Biochemist: The target is a DUF86 domain-containing protein from Alphaproteobacteria.

Target sequence: MPSKASDPYRRLIDIRDNIRFAHSFVEGLTYEAFSGNLLVFYGVTRRLEIISEASRGLPAELKERHSHIQWSAIAGAGNVYRHDNVYRHDYEAVERRLIWGTIHERLPELLAVVEQELAGSSE

Starting minibinder: QSSKELKKEFFEFLEKIFEKAEKLIENKFEKGESPENTKTYRKELQDLIKETNKKEEEYLKKQ

Predicted starting complex, target first:
């Protein structure tokens, strides 16, 4: 069993905490408020970038146990979340809508997986 | 007042307000959930959102 200081355990903690951060940023907001405010959008996209990076290092066995998660999509999302897009205001409406869907649809599924794995490593 | 200077000032503002929002969320996690804490958090976040919208509007009009 991996220890609580192990790399996979640390990555699971990072994913959990950053999902909680992302959800806090959008809590109680409409899509319009999210899409139209740089603070919220930037705050969320930075969390998604961290989640993407942490997920890339998770063990293949863990990902295989949870094949309903689109792991390659999570790992590959970093370019969408680049900080300089906020600086240019270049995000397309489709990209903003996809990010919103990720927060509300994909992240809850990922969080459940992360919580399950963390509970299994408590030993 | 150059466009480069205006952009730098706006970006510095964004970094500062982002740090405030992060601390607000960290404090929310530390206090735990209650109706009062949630109401306070939501008001403070909305104030930061409003401040950011206003500053962005000012920046865009000076472009």
């Amino acid at each position: 069993m991996p220890s609580k200081a192990s790399d996979p355990y640390r990555r699971l903690i990072d994913i959990r905490d950053n999902i909680r951060f992302a959800h806090s940023f959008v809590e109680g907001l409409t899509y319009e408020a999210f899409s139209g405010n740089l603070l919220v959008f930037y705050g969320v996209t930075r969390r998604l970038e961290i989640i993407s990076e942490a997920s890339r290092g998770l063990p293949a066995e863990l990902k295989e146990r949870h094949s309903h998660i689109q792991w390659s999509a999570i790992a590959g999302a970093g370019n969408v979340y680049r900080h300089d897009n906020v600086y240019r205001h270049d995000y397309e409406a489709v990209e903003r809508r996809l990010i919103w869907g990720t927060i509300h649809e994909r992240l809850p599924e990922l969080l459940a997986v992360v919580e399950q794995e963390l509970a299994g490593s408590s030993e | 007042q150059s466009s480069k200077e205006l952009k730098k000032e706006f970006f510095e503002f964004l970094e500062k307000i982002f740090e405030k929002a992060e601390k607000l969320i960290e404090n929310k996690f530390e206090k735990g959930e209650s109706p009062e804490n949630t109401k306070t958090y939501r008001k403070e976040l909305q104030d930061l959102i409003k401040e950011t919208n206003k500053k962005e509007e000012e920046y865009l009009k000076k472009q």

Structural biologist: All the structures and binding outcomes we discuss are computed rather than measured.

Biochemist: What happens with F18E/F29Y/T38K in the binder?

Structural biologist: In helix 1, Phe18 rests against the target's Leu39, Tyr42 and Arg46, and Phe29 against its Arg20 and Phe21. Thr38, in helix 2, grazes target Glu27. The mutant is predicted to strengthen binding and becomes the running best. Glu18 keeps Tyr42, meets Gly43 and forms a salt bridge with target Arg47. Tyr29 retains Arg20, while Lys38 only brushes Glu27. An acid plausibly suits this arginine-rich patch, though the three mutations share the credit.

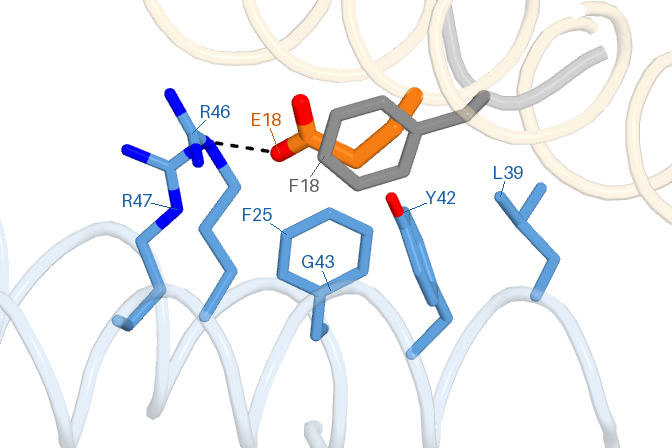
F18E near target Tyr42, Arg46 and Arg47, with the old side chain gray, the new one orange and target residues blue. Each close-up shows one of several predicted models, with close polar atoms joined by dashes; the text counts only contacts that most of the models share.

Biochemist: And I17Y on that background?

Structural biologist: Ile17, in helix 1, lightly touches target Leu39. Predicted affinity falls. Tyrosine adds no contact, and binder Ile49 and Thr52 lose touch with target Leu39 and Leu38, respectively. The bulky ring may nudge helix 2 out of place.

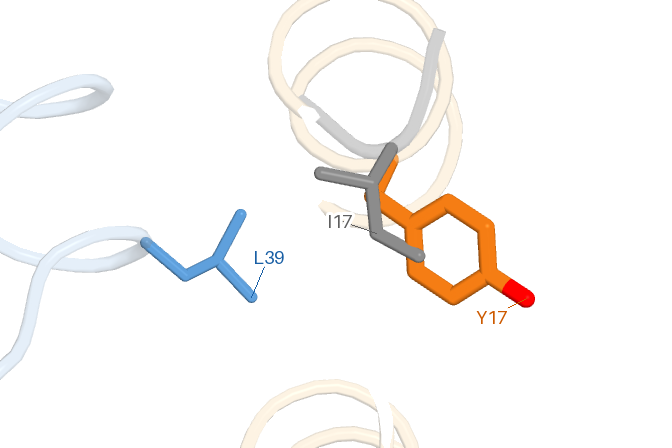
I17Y beside target Leu39.

Biochemist: What about K7R/F10Y/E22D?

Structural biologist: All lie in helix 1. Lys7 has no lasting target contact, Phe10 leans on target Leu38 and Tyr87, and Glu22 lies against target Phe21 and pairs with Arg47. The predicted loss is large, and the binder cannot be placed reliably. Aspartate may be too short for the salt bridge, but the other mutations could also be responsible.

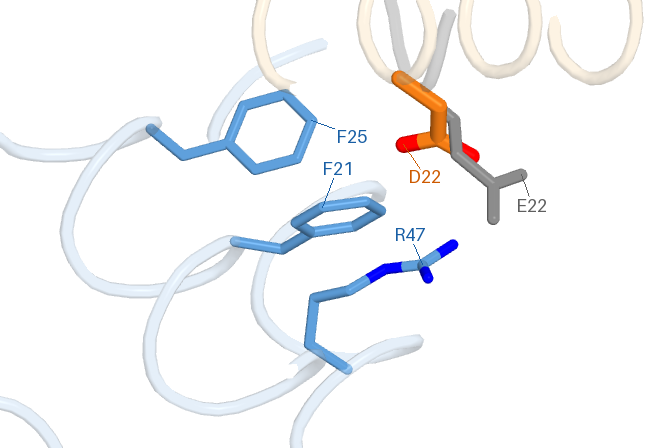
E22D with target Phe21, Phe25 and Arg47.

Biochemist: Suppose we reverse a charge with K7E?

Structural biologist: Lys7 has no regular partner on the target. Predicted affinity is essentially unchanged, so the running best stays. Glu7 skims target Tyr87, while binder Phe10 and Glu56 lose their contacts with it. Charge at this peripheral position seems to matter little.

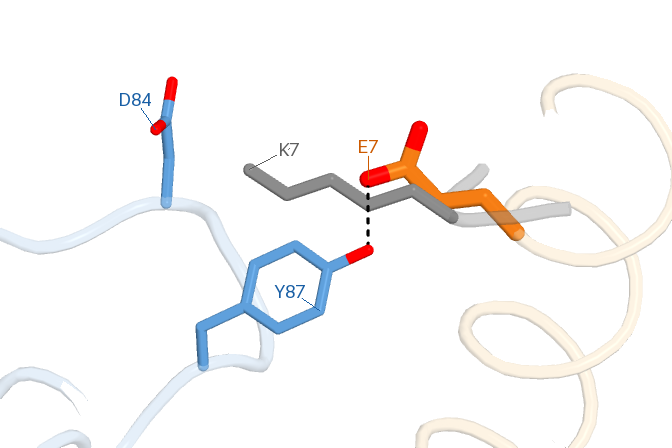
K7E near target Asp84 and Tyr87.

Biochemist: How does L14V/E18R/R42Q fare?

Structural biologist: Leu14, in helix 1, touches target Leu38 and Tyr42. Glu18 pairs with target Arg47, and Arg42, in helix 2, with target Glu27. The combination is predicted to weaken binding sharply, leaving no dependable model of the complex. It removes the charge pairing at both sites, shortens a hydrophobic side chain and probably sets Arg18 against the target's arginines. Any of these could contribute.

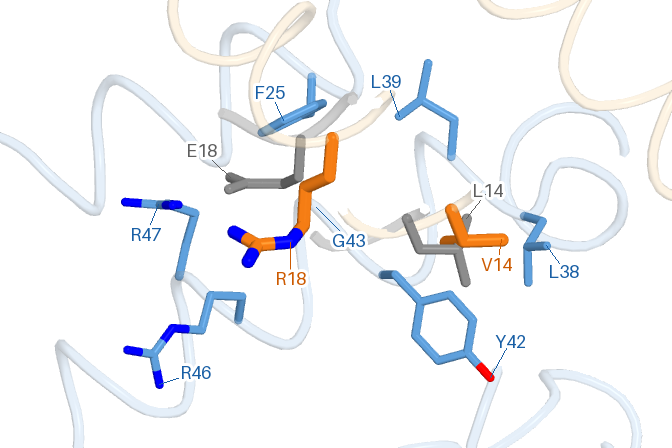
E18R and L14V with target Leu38, Tyr42, Arg46 and Arg47.

Biochemist: What does Y41H do?

Structural biologist: Tyr41, in helix 2, hydrogen-bonds to the backbone of target Ser24. Predicted affinity falls steeply, and the binder's position becomes uncertain. Histidine can also form hydrogen bonds, but it is shorter and probably cannot reach as the tyrosine hydroxyl does. Since it is the only mutation, the loss points directly to this position.

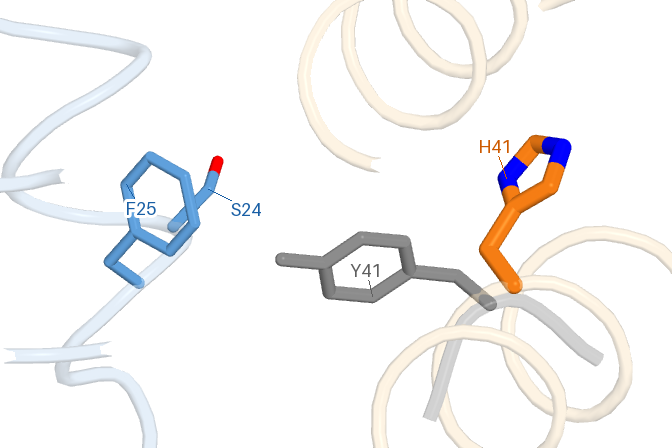
Y41H beside target Ser24 and Phe25.

Biochemist: And F11Y/L45Q?

Structural biologist: Phe11, in helix 1, sits against target Val86 and Tyr87, while Leu45, in helix 2, just reaches target Leu39. The result is a predicted loss. Tyr11 hydrogen-bonds to target Asn85 and Gln45 to the backbone of target Phe25, but binder Phe10 loses Tyr87, Ile49 loses Leu39, and Arg42 loses its salt bridge. New hydrogen bonds must pay for displacing water, and these apparently do not offset the lost contacts.

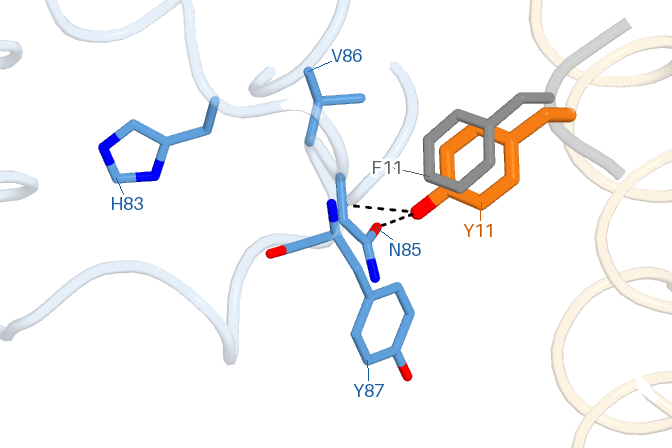
F11Y among target Asn85, Val86 and Tyr87.

Biochemist: What about F11M/T52V?

Structural biologist: Phe11 again starts against Val86 and Tyr87, and Thr52, in helix 2, contacts target Leu38 and Leu39. Predicted affinity rises, making this the running best. Met11 lies against target Tyr42, Val52 keeps both leucines, and binder Leu14 and Ile17 now engage Leu39, although binder Arg42 loses its salt bridge. Valine replaces threonine's hydroxyl with a methyl, which should suit the leucines, and flexible methionine may let the helix settle. Neither is tested alone.

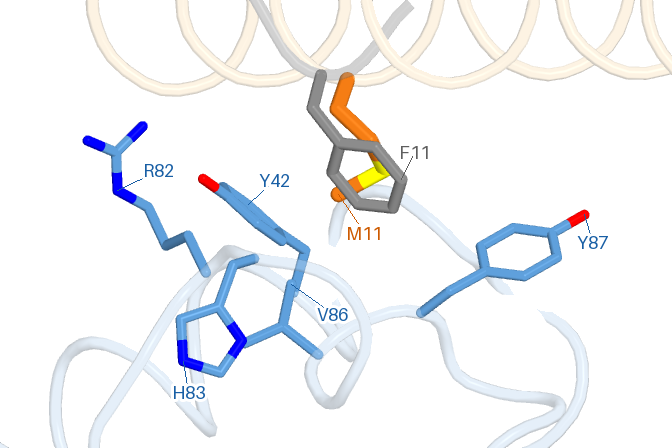
F11M with target Tyr42, Val86 and Tyr87.

Biochemist: From there, what does E22D/Y29Q/L45I give?

Structural biologist: Glu22 contacts target Phe21 and Arg47. Tyr29 lies against target Arg20 and hydrogen-bonds to Ser24, and Leu45 grazes target Phe25 and Leu39. There is a large predicted loss, with no trustworthy placement of the binder. Both mutants containing Asp22 fare this way, which suggests that glutamate's reach matters, although losing the Tyr29 ring is another candidate.

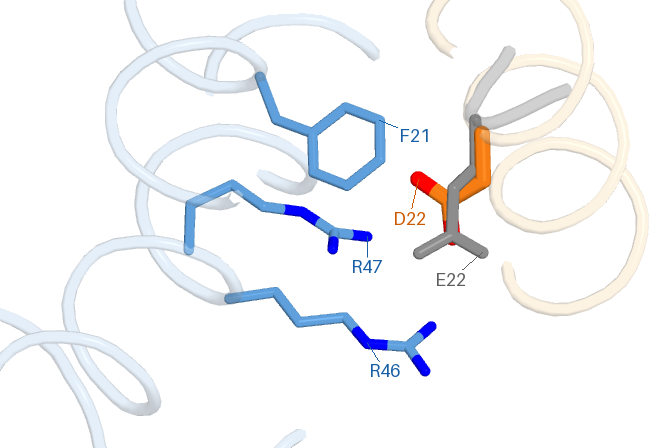
E22D, with the mutant laid onto the earlier design's pose, near target Phe21, Arg46 and Arg47.

Biochemist: And I49S?

Structural biologist: Ile49, in helix 2, presses against target Asn37 and Leu39. The mutation is predicted to strengthen binding, and it is carried forward in the running best. Ser49 gives up the packing and hydrogen-bonds to Asn37, while binder Leu14 loses touch with Leu39. A small hydroxyl probably complements the asparagine's amide better than a bulky hydrocarbon does.

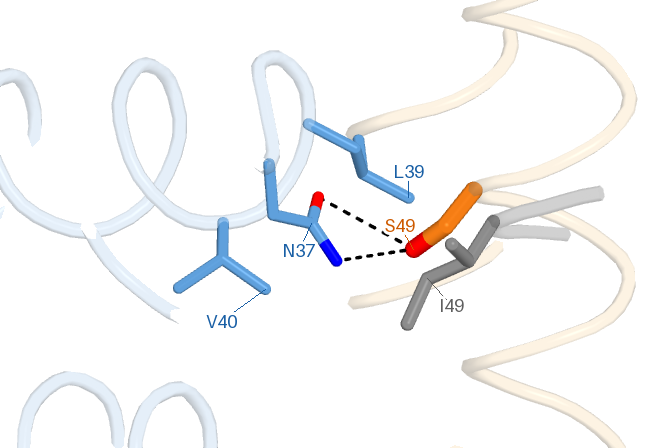
I49S with target Asn37, Leu39 and Val40.

Biochemist: How about A21L/I25T/E26Q?

Structural biologist: These sit along helix 1. Ala21 touches target Phe25, Ile25 spans target Phe21, Ser24 and Phe25, and Glu26 rests on Phe21. Predicted affinity holds about level, and the mutant is not kept. Leu21 retains Phe25, Thr25 retains both rings, and Gln26 only skims Phe21. Binder Tyr29 gains contacts, while Tyr41 loses its hydrogen bond. Growth at position 21 may be balanced by shrinkage one helical turn away.

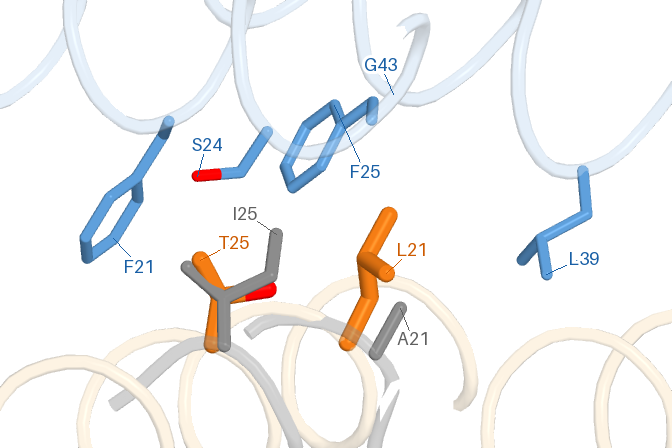
I25T and A21L against target Phe21, Ser24 and Phe25.

Biochemist: What does E30A do?

Structural biologist: Glu30, in helix 1, makes no consistent contact with the target. Predicted binding is about the same, so the running best stands. Alanine finds no partner either, and although binder Met11 picks up target Tyr87, position 30 appears to lie outside the interface.

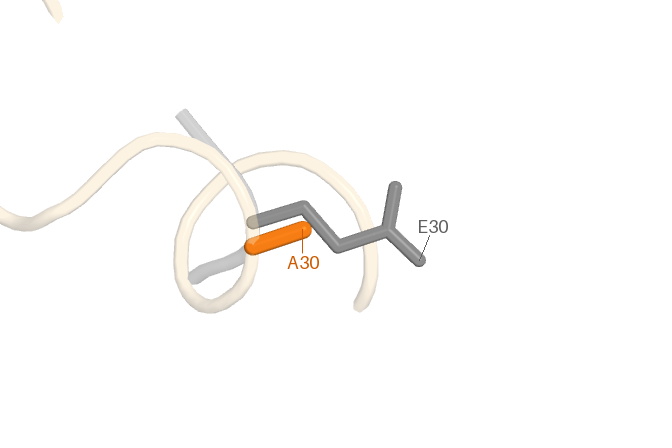
E30A, with no target residue close enough to be drawn.

Biochemist: And K7E/A21L/E22V?

Structural biologist: Lys7 now brushes target Asp84, Ala21 touches target Phe25, and Glu22 contacts target Phe21 and pairs with Arg47. Predicted affinity drops sharply, and no reliable binding arrangement emerges. K7E was neutral in an earlier background, so suspicion falls on the other two: valine cannot form the salt bridge, and leucine may crowd Phe25.

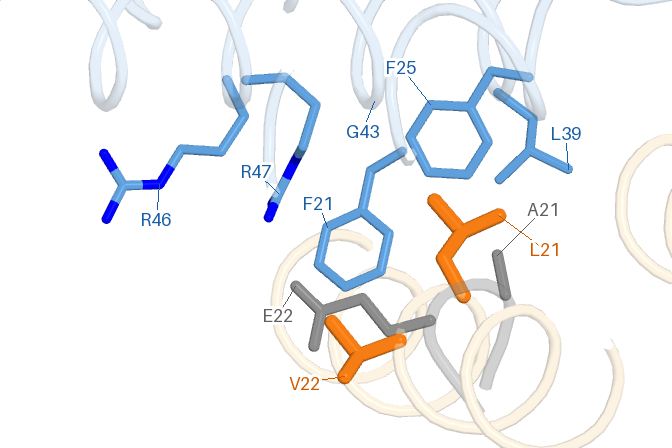
A21L and E22V near target Phe21, Phe25 and Arg47.

Biochemist: What if the combination is A21L/E22V/K61A?

Structural biologist: Ala21 and Glu22 start with those same contacts, and Lys61, near the end of helix 2, has no steady partner on the target. This too is predicted to weaken binding greatly, with the binder's placement unresolved. The shared A21L/E22V pair is the likely cause, but these mutants cannot separate its members.

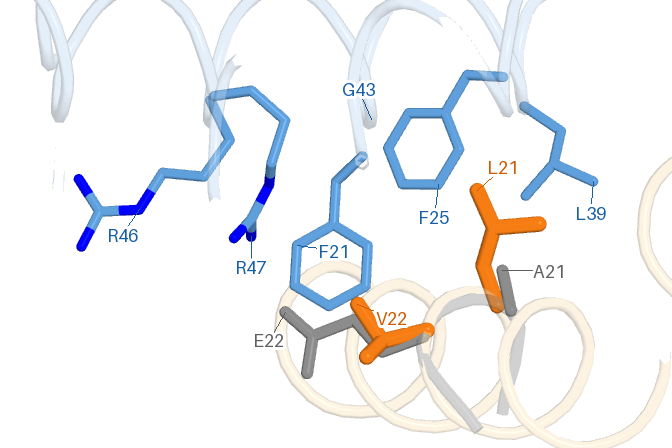
E22V and A21L with target Phe21, Phe25 and Arg47.

Biochemist: What about E26R/K38E/R42N?

Structural biologist: Glu26 rests on target Phe21, and in the running best both Lys38 and Arg42 form salt bridges with target Glu27. The predicted loss is large. Arg26 still touches Phe21, but Glu38 puts a negative charge beside Glu27, Asn42 loses contact, and binder Lys28 loses its hydrogen bond to target Ser24. Trading attraction for repulsion at Glu27 is the likeliest explanation, though no mutation is isolated.

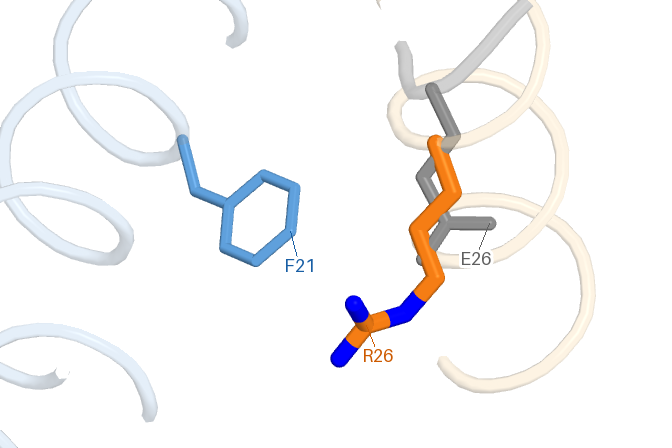
E26R beside target Phe21.

Biochemist: And L24A/I25T?

Structural biologist: Leu24, in helix 1, has no persistent target contact, whereas Ile25 covers target Phe21, Ser24 and Phe25. Predicted affinity falls. Thr25 keeps only Phe21, and binder Glu18 and Lys28 lose their salt bridges, although Glu15 gains one with target Arg46. With the small Ala21 alongside, threonine may leave the aromatic patch underfilled. Alanine at 24 could also loosen the binder's own packing.

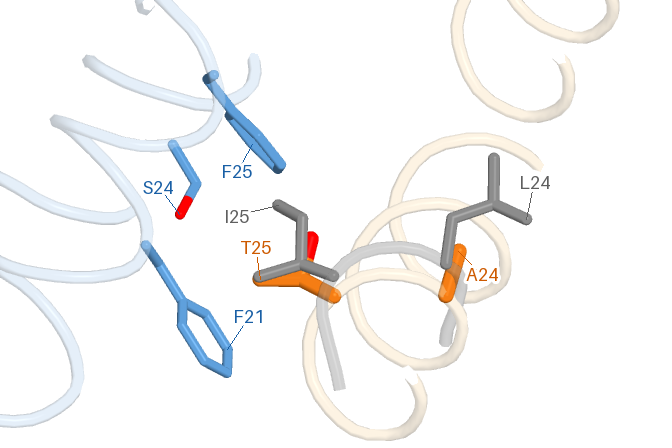
I25T and L24A near target Phe21, Ser24 and Phe25.

Biochemist: What does A21L do alone?

Structural biologist: Ala21 sets its methyl against target Phe25. Predicted affinity falls steeply, and the binder has no well-defined position. Leucine probably does not fit here while Ile25 remains, which would explain why it is tolerated in A21L/I25T/E26Q. It could also account for both losses involving E22V, so those say little about Glu22 itself.

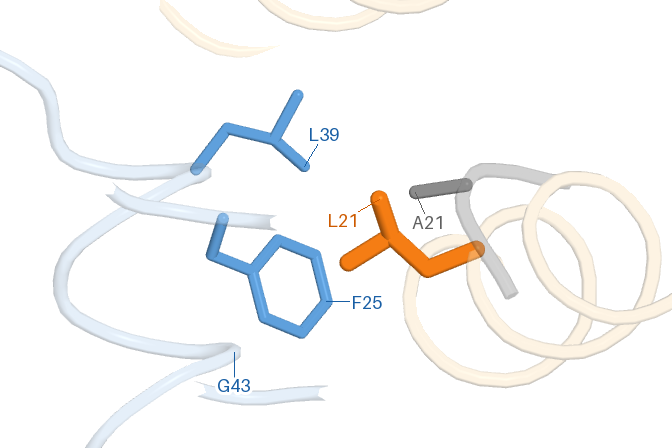
A21L with target Phe25, Leu39 and Gly43.

Biochemist: Which design is best overall?

Structural biologist: The one carrying F18E/F29Y/T38K, F11M/T52V and I49S. It shows a large predicted gain over the start, and its interface is modelled with confidence.

Final sequence: QSSKELKKEFMEFLEKIEEKAEKLIENKYEKGESPENKKTYRKELQDLSKEVNKKEEEYLKKQ

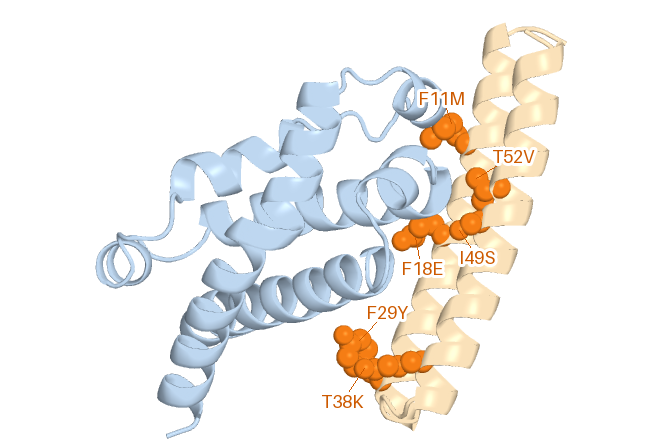
The whole final complex, with the target pale blue, the binder pale orange and side chains that differ from the start as orange spheres.

Biochemist: So what does this target want from a binder?

Structural biologist: The predictions favor a closely fitted hydrophobic center with matched polar groups around it. Small Ala21 and larger Ile25 cover the target's Phe25 and Phe21. Binder Phe10, Leu14, Ile17 and Val52 supply nonpolar surface for target Leu38, Leu39 and Tyr42, with methionine retained at position 11.

Around that center, they favor glutamates at binder positions 18 and 22 for target Arg47, and basic Lys28, Lys38 and Arg42 for target Glu27. Binder Tyr41 reaches the backbone of target Ser24, Tyr29 contacts target Arg20 and Ser24, and Ser49 hydrogen-bonds to target Asn37.

Single mutations give the clearest guidance: keep tyrosine at 41, prefer serine to isoleucine at 49, and avoid tyrosine at 17 or leucine at 21 beside Ile25. Combined mutations also argue, less directly, against shortening Glu22 or placing like charges opposite the target's Arg47 and Glu27.